The target is the crossover junction endodeoxyribonuclease RuvC.

Target sequence: MTLILGIDPGSRITGYGVVRDTGRGCVYVASGCIRTGTGSGELHERLQIVYRGVREVIKTYGPVTMGIEKVFMARNADSALKLGQARGAAIVAGAEEALEIAEYTATQVKQAVAGTGGANKEQVMMMVMHLLKLTQKPQIDASDALAIALCHAHTRSSLIPHGLGTARSRGGRLRL

Starting minibinder: DEEDEEFEKRIRLFLYLFPIFLEIVADILKEIEESGGKKKEKKKKFLKDFIKNYVENNKKFIKKIEEFKLRKLLELQ

All structures and outcomes here come from computation, and none was measured in an assay.

In the first round, after K9E+I24G, the predicted affinity was lower than that of the starting design, which remained the reference, the best design so far. In binder helix 1, E9 reached target S158 and L159, where K9 had only grazed target T155. However, I24 had rested against target M126, M127 and H130, and glycine kept little of that contact. Losing this hydrophobic side chain probably outweighed the gain.

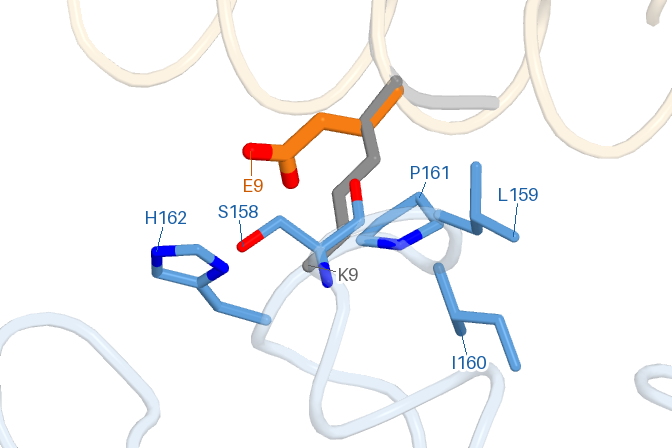
K9E near target S158, L159 and I160, with the old side chain gray, the new one orange and target residues blue. Dashes in these pictures mark polar contacts in a single prediction; only those that persist from model to model count as bonds in the text.

Versus the reference, L13F was predicted to bind worse and was dropped. The ring met target A112 and H154 just as leucine had, but binder L17 lost target V113, and binder F46 and N53 lost their contacts with target Q123. The extra bulk may have disturbed the seating of both helices.

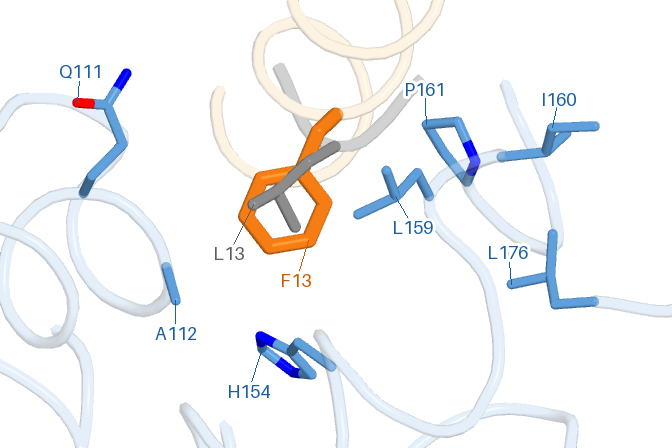
L13F beside target A112 and H154.

Relative to the reference, E8Y+K9W gave an equivalent binder in the prediction, so the reference stayed. Position 8 had no lasting contact with either side chain, and W9 only brushed target H154, T155 and I160. Neither aromatic ring found a surface to settle against.

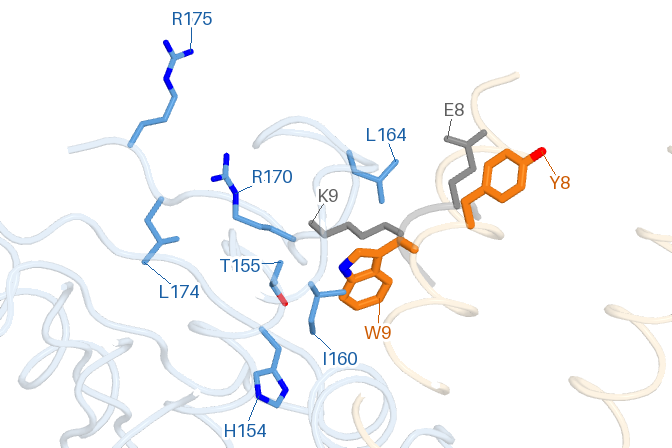
E8Y+K9W with target H154, T155 and I160.

Introducing E5N+F46H+D49P decreased the predicted affinity, and the variant, which could not be placed reliably, was discarded. Binder E5 had been clear of the target, but F46 in helix 2 had covered target E122, Q123 and M126. Histidine is more polar, and a proline at 49 could have distorted the same helix.

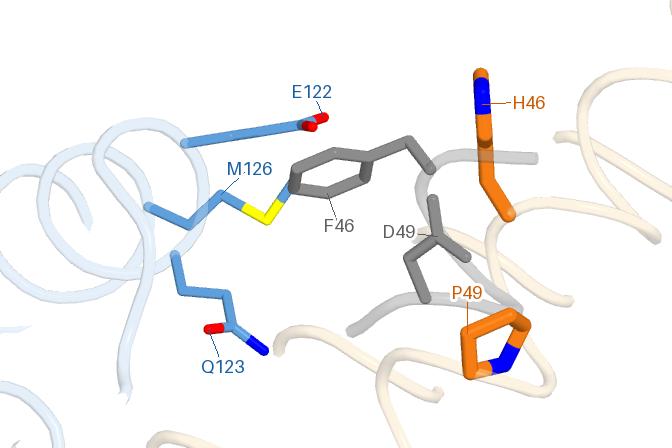
F46H+D49P near target E122, Q123 and M126.

After L15A+E23G, the predicted affinity was much lower, with no dependable pose, and neither edit was kept. Binder L15 had made no stable contact and E23 had only skimmed target H130, so the contacts did not explain the drop. Glycine may have destabilized helix 1.

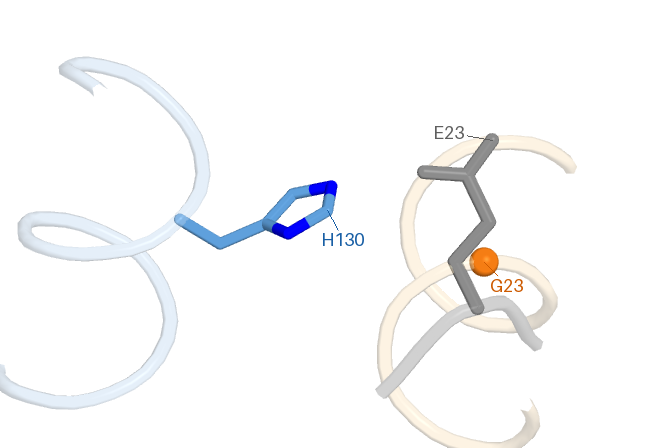
E23G near target H130.

Versus the reference, Y16T+I24T was predicted to bind far worse and was set aside, its placement uncertain. Binder Y16 had leaned on target L131, and I24 on target M126, M127 and H130. Small, polar threonines would be expected to cover this largely hydrophobic surface poorly.

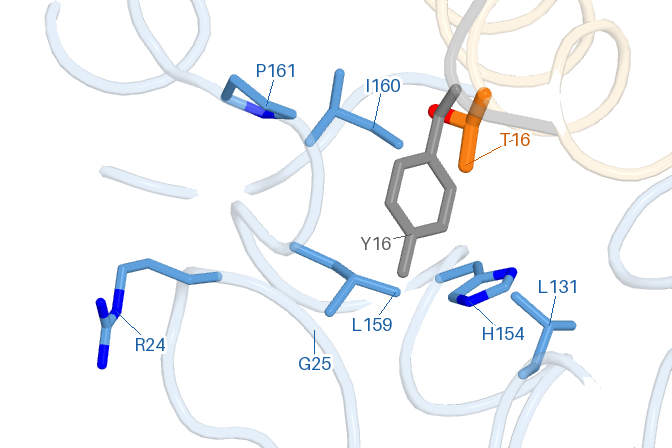
Y16T with target L131, H154 and L159.

Relative to the reference, L17F made the design a much poorer predicted binder and was rejected. Leucine had nestled among target V113, M127 and L131, whereas the variant found no convincing pose. Phenylalanine is also hydrophobic, so its size or shape was the likely problem.

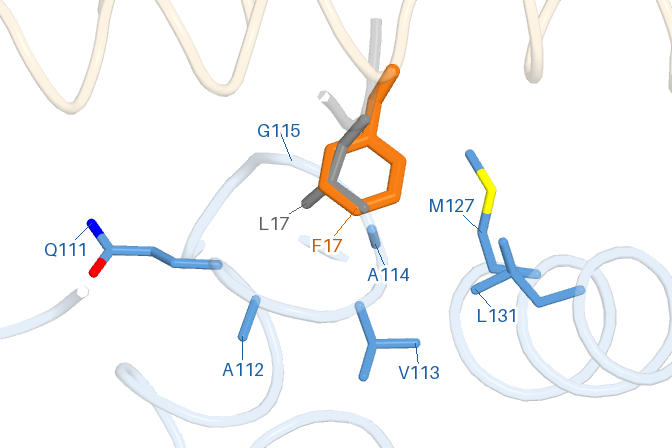
L17F among target V113, M127 and L131.

Introducing N57G increased the predicted affinity, and this design became the reference. In helix 2, N57 had lain against target T116 and hydrogen-bonded to it, while glycine hardly reached it. The lost contacts did not explain the gain, though removing the side chain may have let the helix sit more comfortably against this target loop.

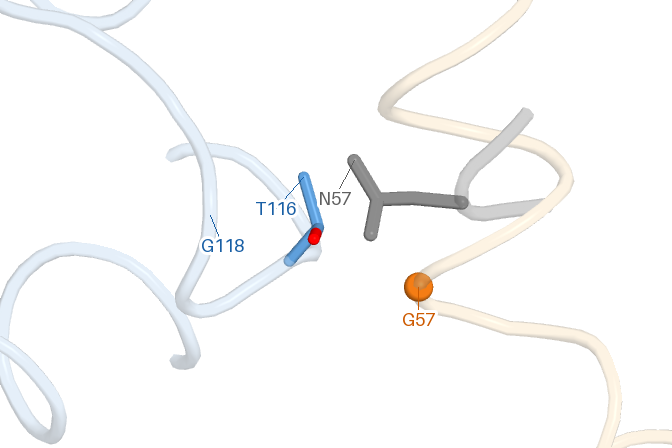
N57G beside target T116 and G118.

After K9R+F46H+N58D, the predicted affinity was much lower, no pose was trustworthy, and the reference stood. In that reference, binder K9 and N58 hydrogen-bonded to the backbone of target T155 and G115, respectively. Aspartate lacks asparagine's side-chain donor, and F46H again altered the ring covering target E122, Q123 and M126. Any of these edits could have contributed.

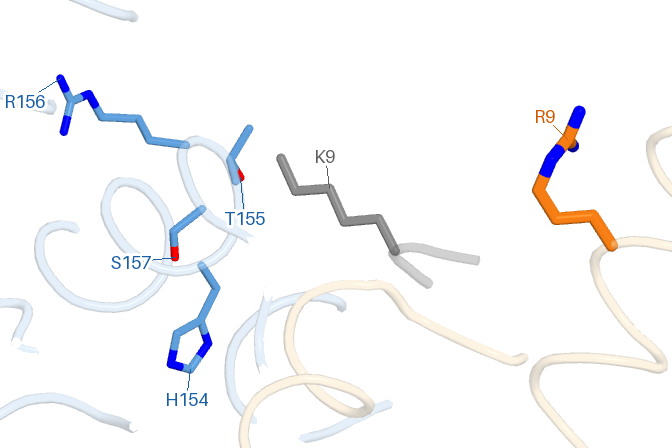
K9R near target H154, T155 and R156.

Versus the reference, E6K+L15F+I24V was predicted to bind better, and all three edits were carried forward. Positions 6 and 15 had no sustained target contact before or after. The smaller V24 still met target M126, M127 and H130, while binder F21 and F50 gained contact with target M127, and binder D27 with target H130. Valine may have allowed a closer approach, although it was not tested alone.

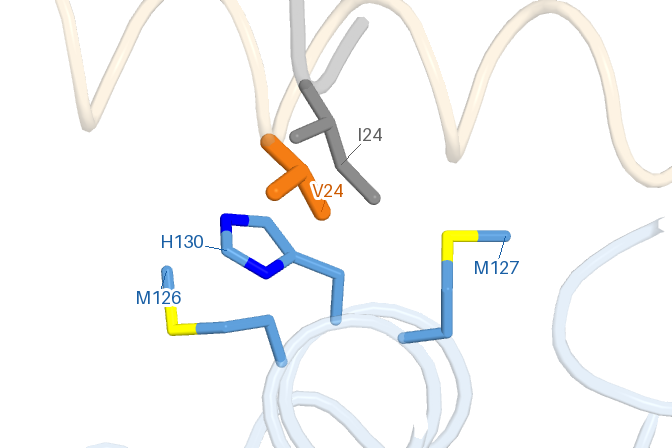
I24V against target M126, M127 and H130.

Relative to the reference, D1T+F21I produced a better predicted binder, which took its place. Position 1 stayed away from the target, but I21 rested on target A114 where F21 had met target M127. The binder shifted: its K9, L13 and Y16 gained target L159, S158 and S157, respectively, while Y16 left target L131 and L159, and L17 left target V113. The smaller side chain at 21 plausibly allowed this new seating, though it was not separated from D1T.

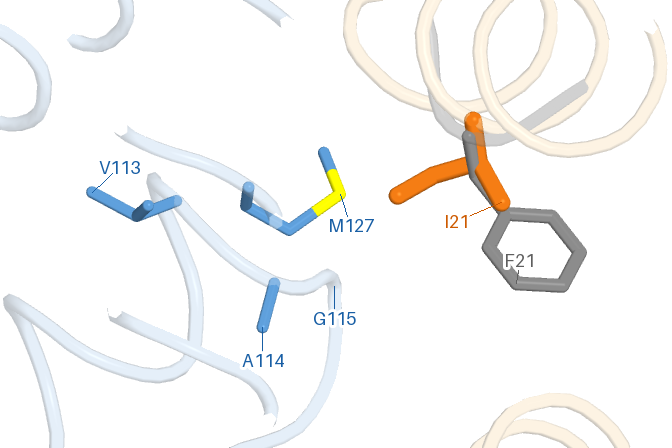
F21I with target A114 and M127.

Introducing E31D+Y54H sharply decreased the predicted affinity, so the pair was dropped. Binder E31 had hydrogen-bonded to target H130, which the shorter aspartate seemed unable to reach. Binder Y54 had lain on target G115, whereas H54 bonded to the backbone of target A114 and touched T116. The pose moved, and helix 1 lost its contacts with target S157 and S158.

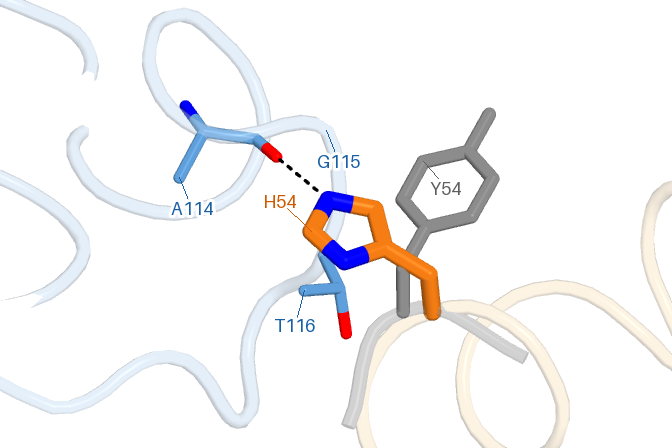
Y54H beside target A114, G115 and T116.

After L17Y+F46I+F50N, the predicted affinity was much lower, and the variant, lacking a credible pose, was abandoned. Binder L17 had been sitting against target A112 and H154, and tyrosine may have been too bulky there. In helix 2, the edits removed both rings that had covered target E122, Q123, M126 and M127.

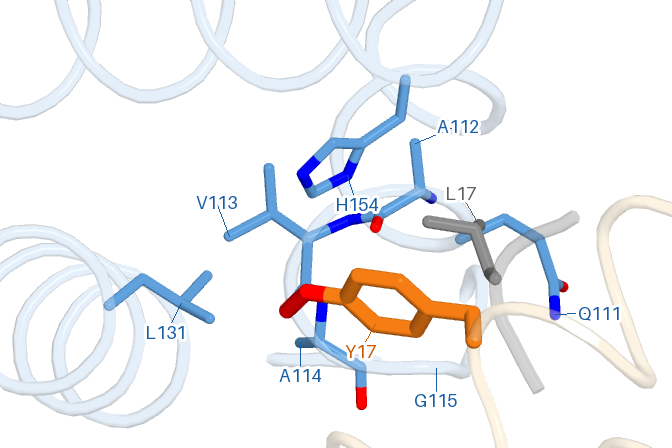
L17Y among target A112, V113 and H154.

Versus the reference, V24I was predicted to bind far worse, so valine stayed. Isoleucine added target M126 to valine's contacts with M127 and H130, but the binder moved. Its Y16 returned to target L131, and its L13 and Y16 let go of the target's S157–S158 stretch. Isoleucine had been tolerated in the starting pose, but one extra methyl group apparently did not fit the newer one.

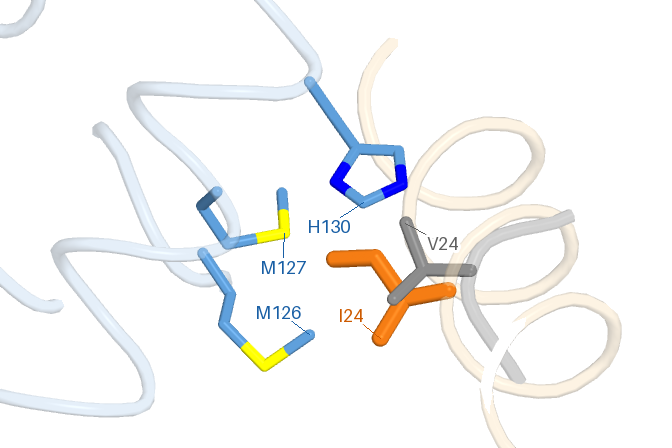
V24I against target M126, M127 and H130.

Relative to the reference, D27E+D49E+N53Y made a much poorer predicted binder and was not adopted. Binder E27 gained a hydrogen bond to target H130 and contact with M126, while position 49 still only grazed target Q123. Y53 gave up asparagine's hydrogen bond and close contact with target Q123. The pose shifted away from target S157, S158 and L159, and the new bond evidently did not compensate.

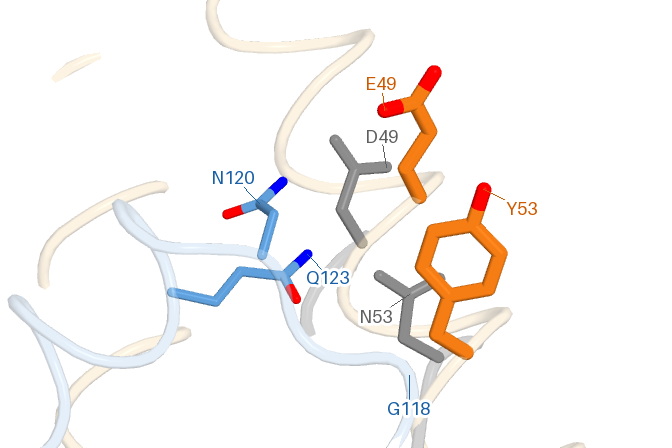
D49E+N53Y near target G118, N120 and Q123.

Introducing Y16A+I28M+Y54F greatly decreased the predicted affinity, leaving the reference unchanged. Binder Y16 had spanned target H154, S157 and S158, and alanine held none of them. M28 met target M126 in place of H130, while F54 kept tyrosine's contact with target G115. The binder shifted and its E31 lost the bond to target H130. Removing the ring at 16 was a likely cause, though not an isolated one.

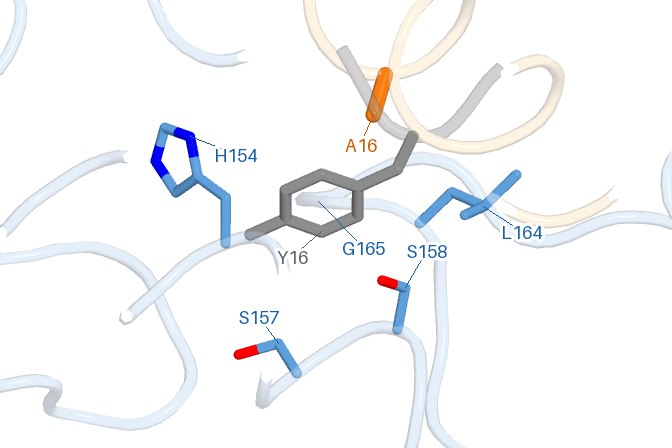
Y16A with target H154, S157 and S158.

After L17I, the predicted affinity was lower, and leucine was retained. Its firm contact with target A112 and H154 gave way to glancing contacts across the pocket, and the binder again slid off target S157 and S158. Isoleucine is the same size but branches nearer the backbone, which suggested that shape mattered here.

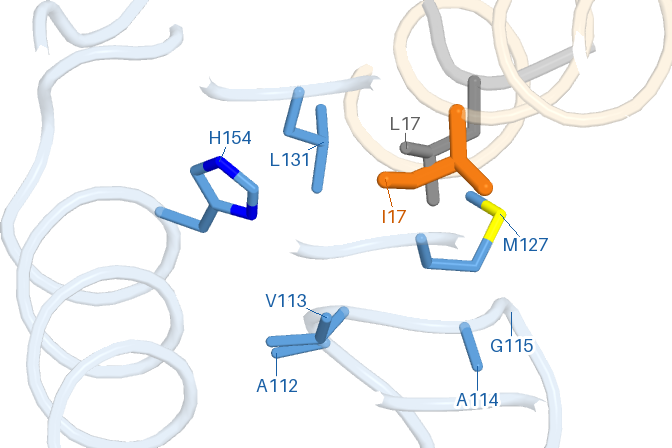
L17I among target A112, M127, L131 and H154.

Versus the reference, I21N was predicted to bind far worse and was discarded. Isoleucine had rested on target A114, while asparagine bonded to that residue's backbone and touched target M127. Binder E31 also lost its bond to target H130. A new hydrogen bond probably could not repay the cost of placing a polar group on this hydrophobic surface.

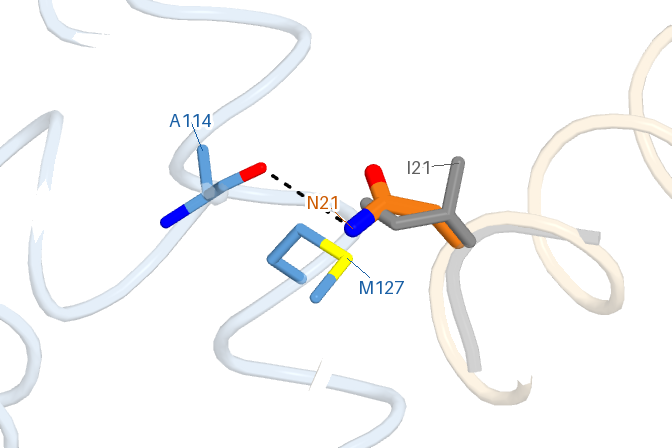
I21N beside target A114 and M127.

The best design overall carried D1T+E6K+L15F+F21I+I24V+N57G and was predicted to bind far better than the start, with a confidently modelled interface.

Final minibinder: TEEDEKFEKRIRLFFYLFPIILEVVADILKEIEESGGKKKEKKKKFLKDFIKNYVEGNKKFIKKIEEFKLRKLLELQ

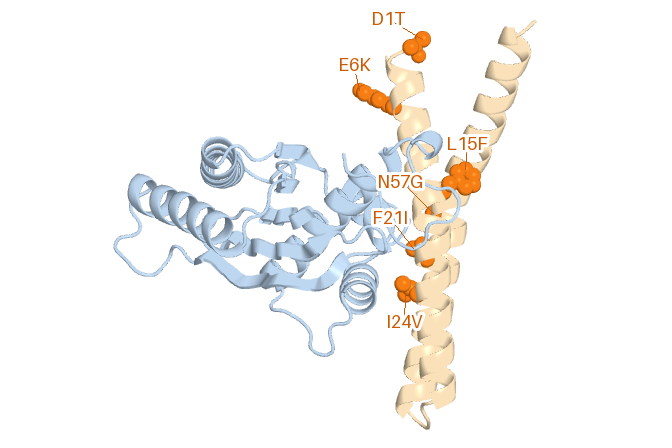
The final complex, with the target pale blue, the binder pale orange and side chains that differ from the start as orange spheres.

The predictions favor a helix 1 lined with hydrophobic side chains of closely matched size. Binder positions 13 and 17 want leucine against target A112 and H154, position 21 isoleucine on target A114, and position 24 valine on target M127 and H130. At one end of this face, binder Y16 covers target H154, S157 and S158, and K9 reaches target L159. At the other, binder I28 and E31 meet target H130, the glutamate through a hydrogen bond.

In helix 2, the predictions favor keeping phenylalanines at 46 and 50 over the target helix bearing Q123, M126 and M127, with N53 bonding to target Q123, although these positions were only changed alongside others. Binder Y54 and N58 hold the target loop at G115, and glycine is preferred to asparagine at 57.

The models argue against aromatic rings at 13 or 17, isoleucine at 17 or, in the final pose, at 24, and polar replacements on the hydrophobic face. An added contact or hydrogen bond was a poor guide to predicted affinity, especially when it came with helix 1 slipping away from target S157 and S158.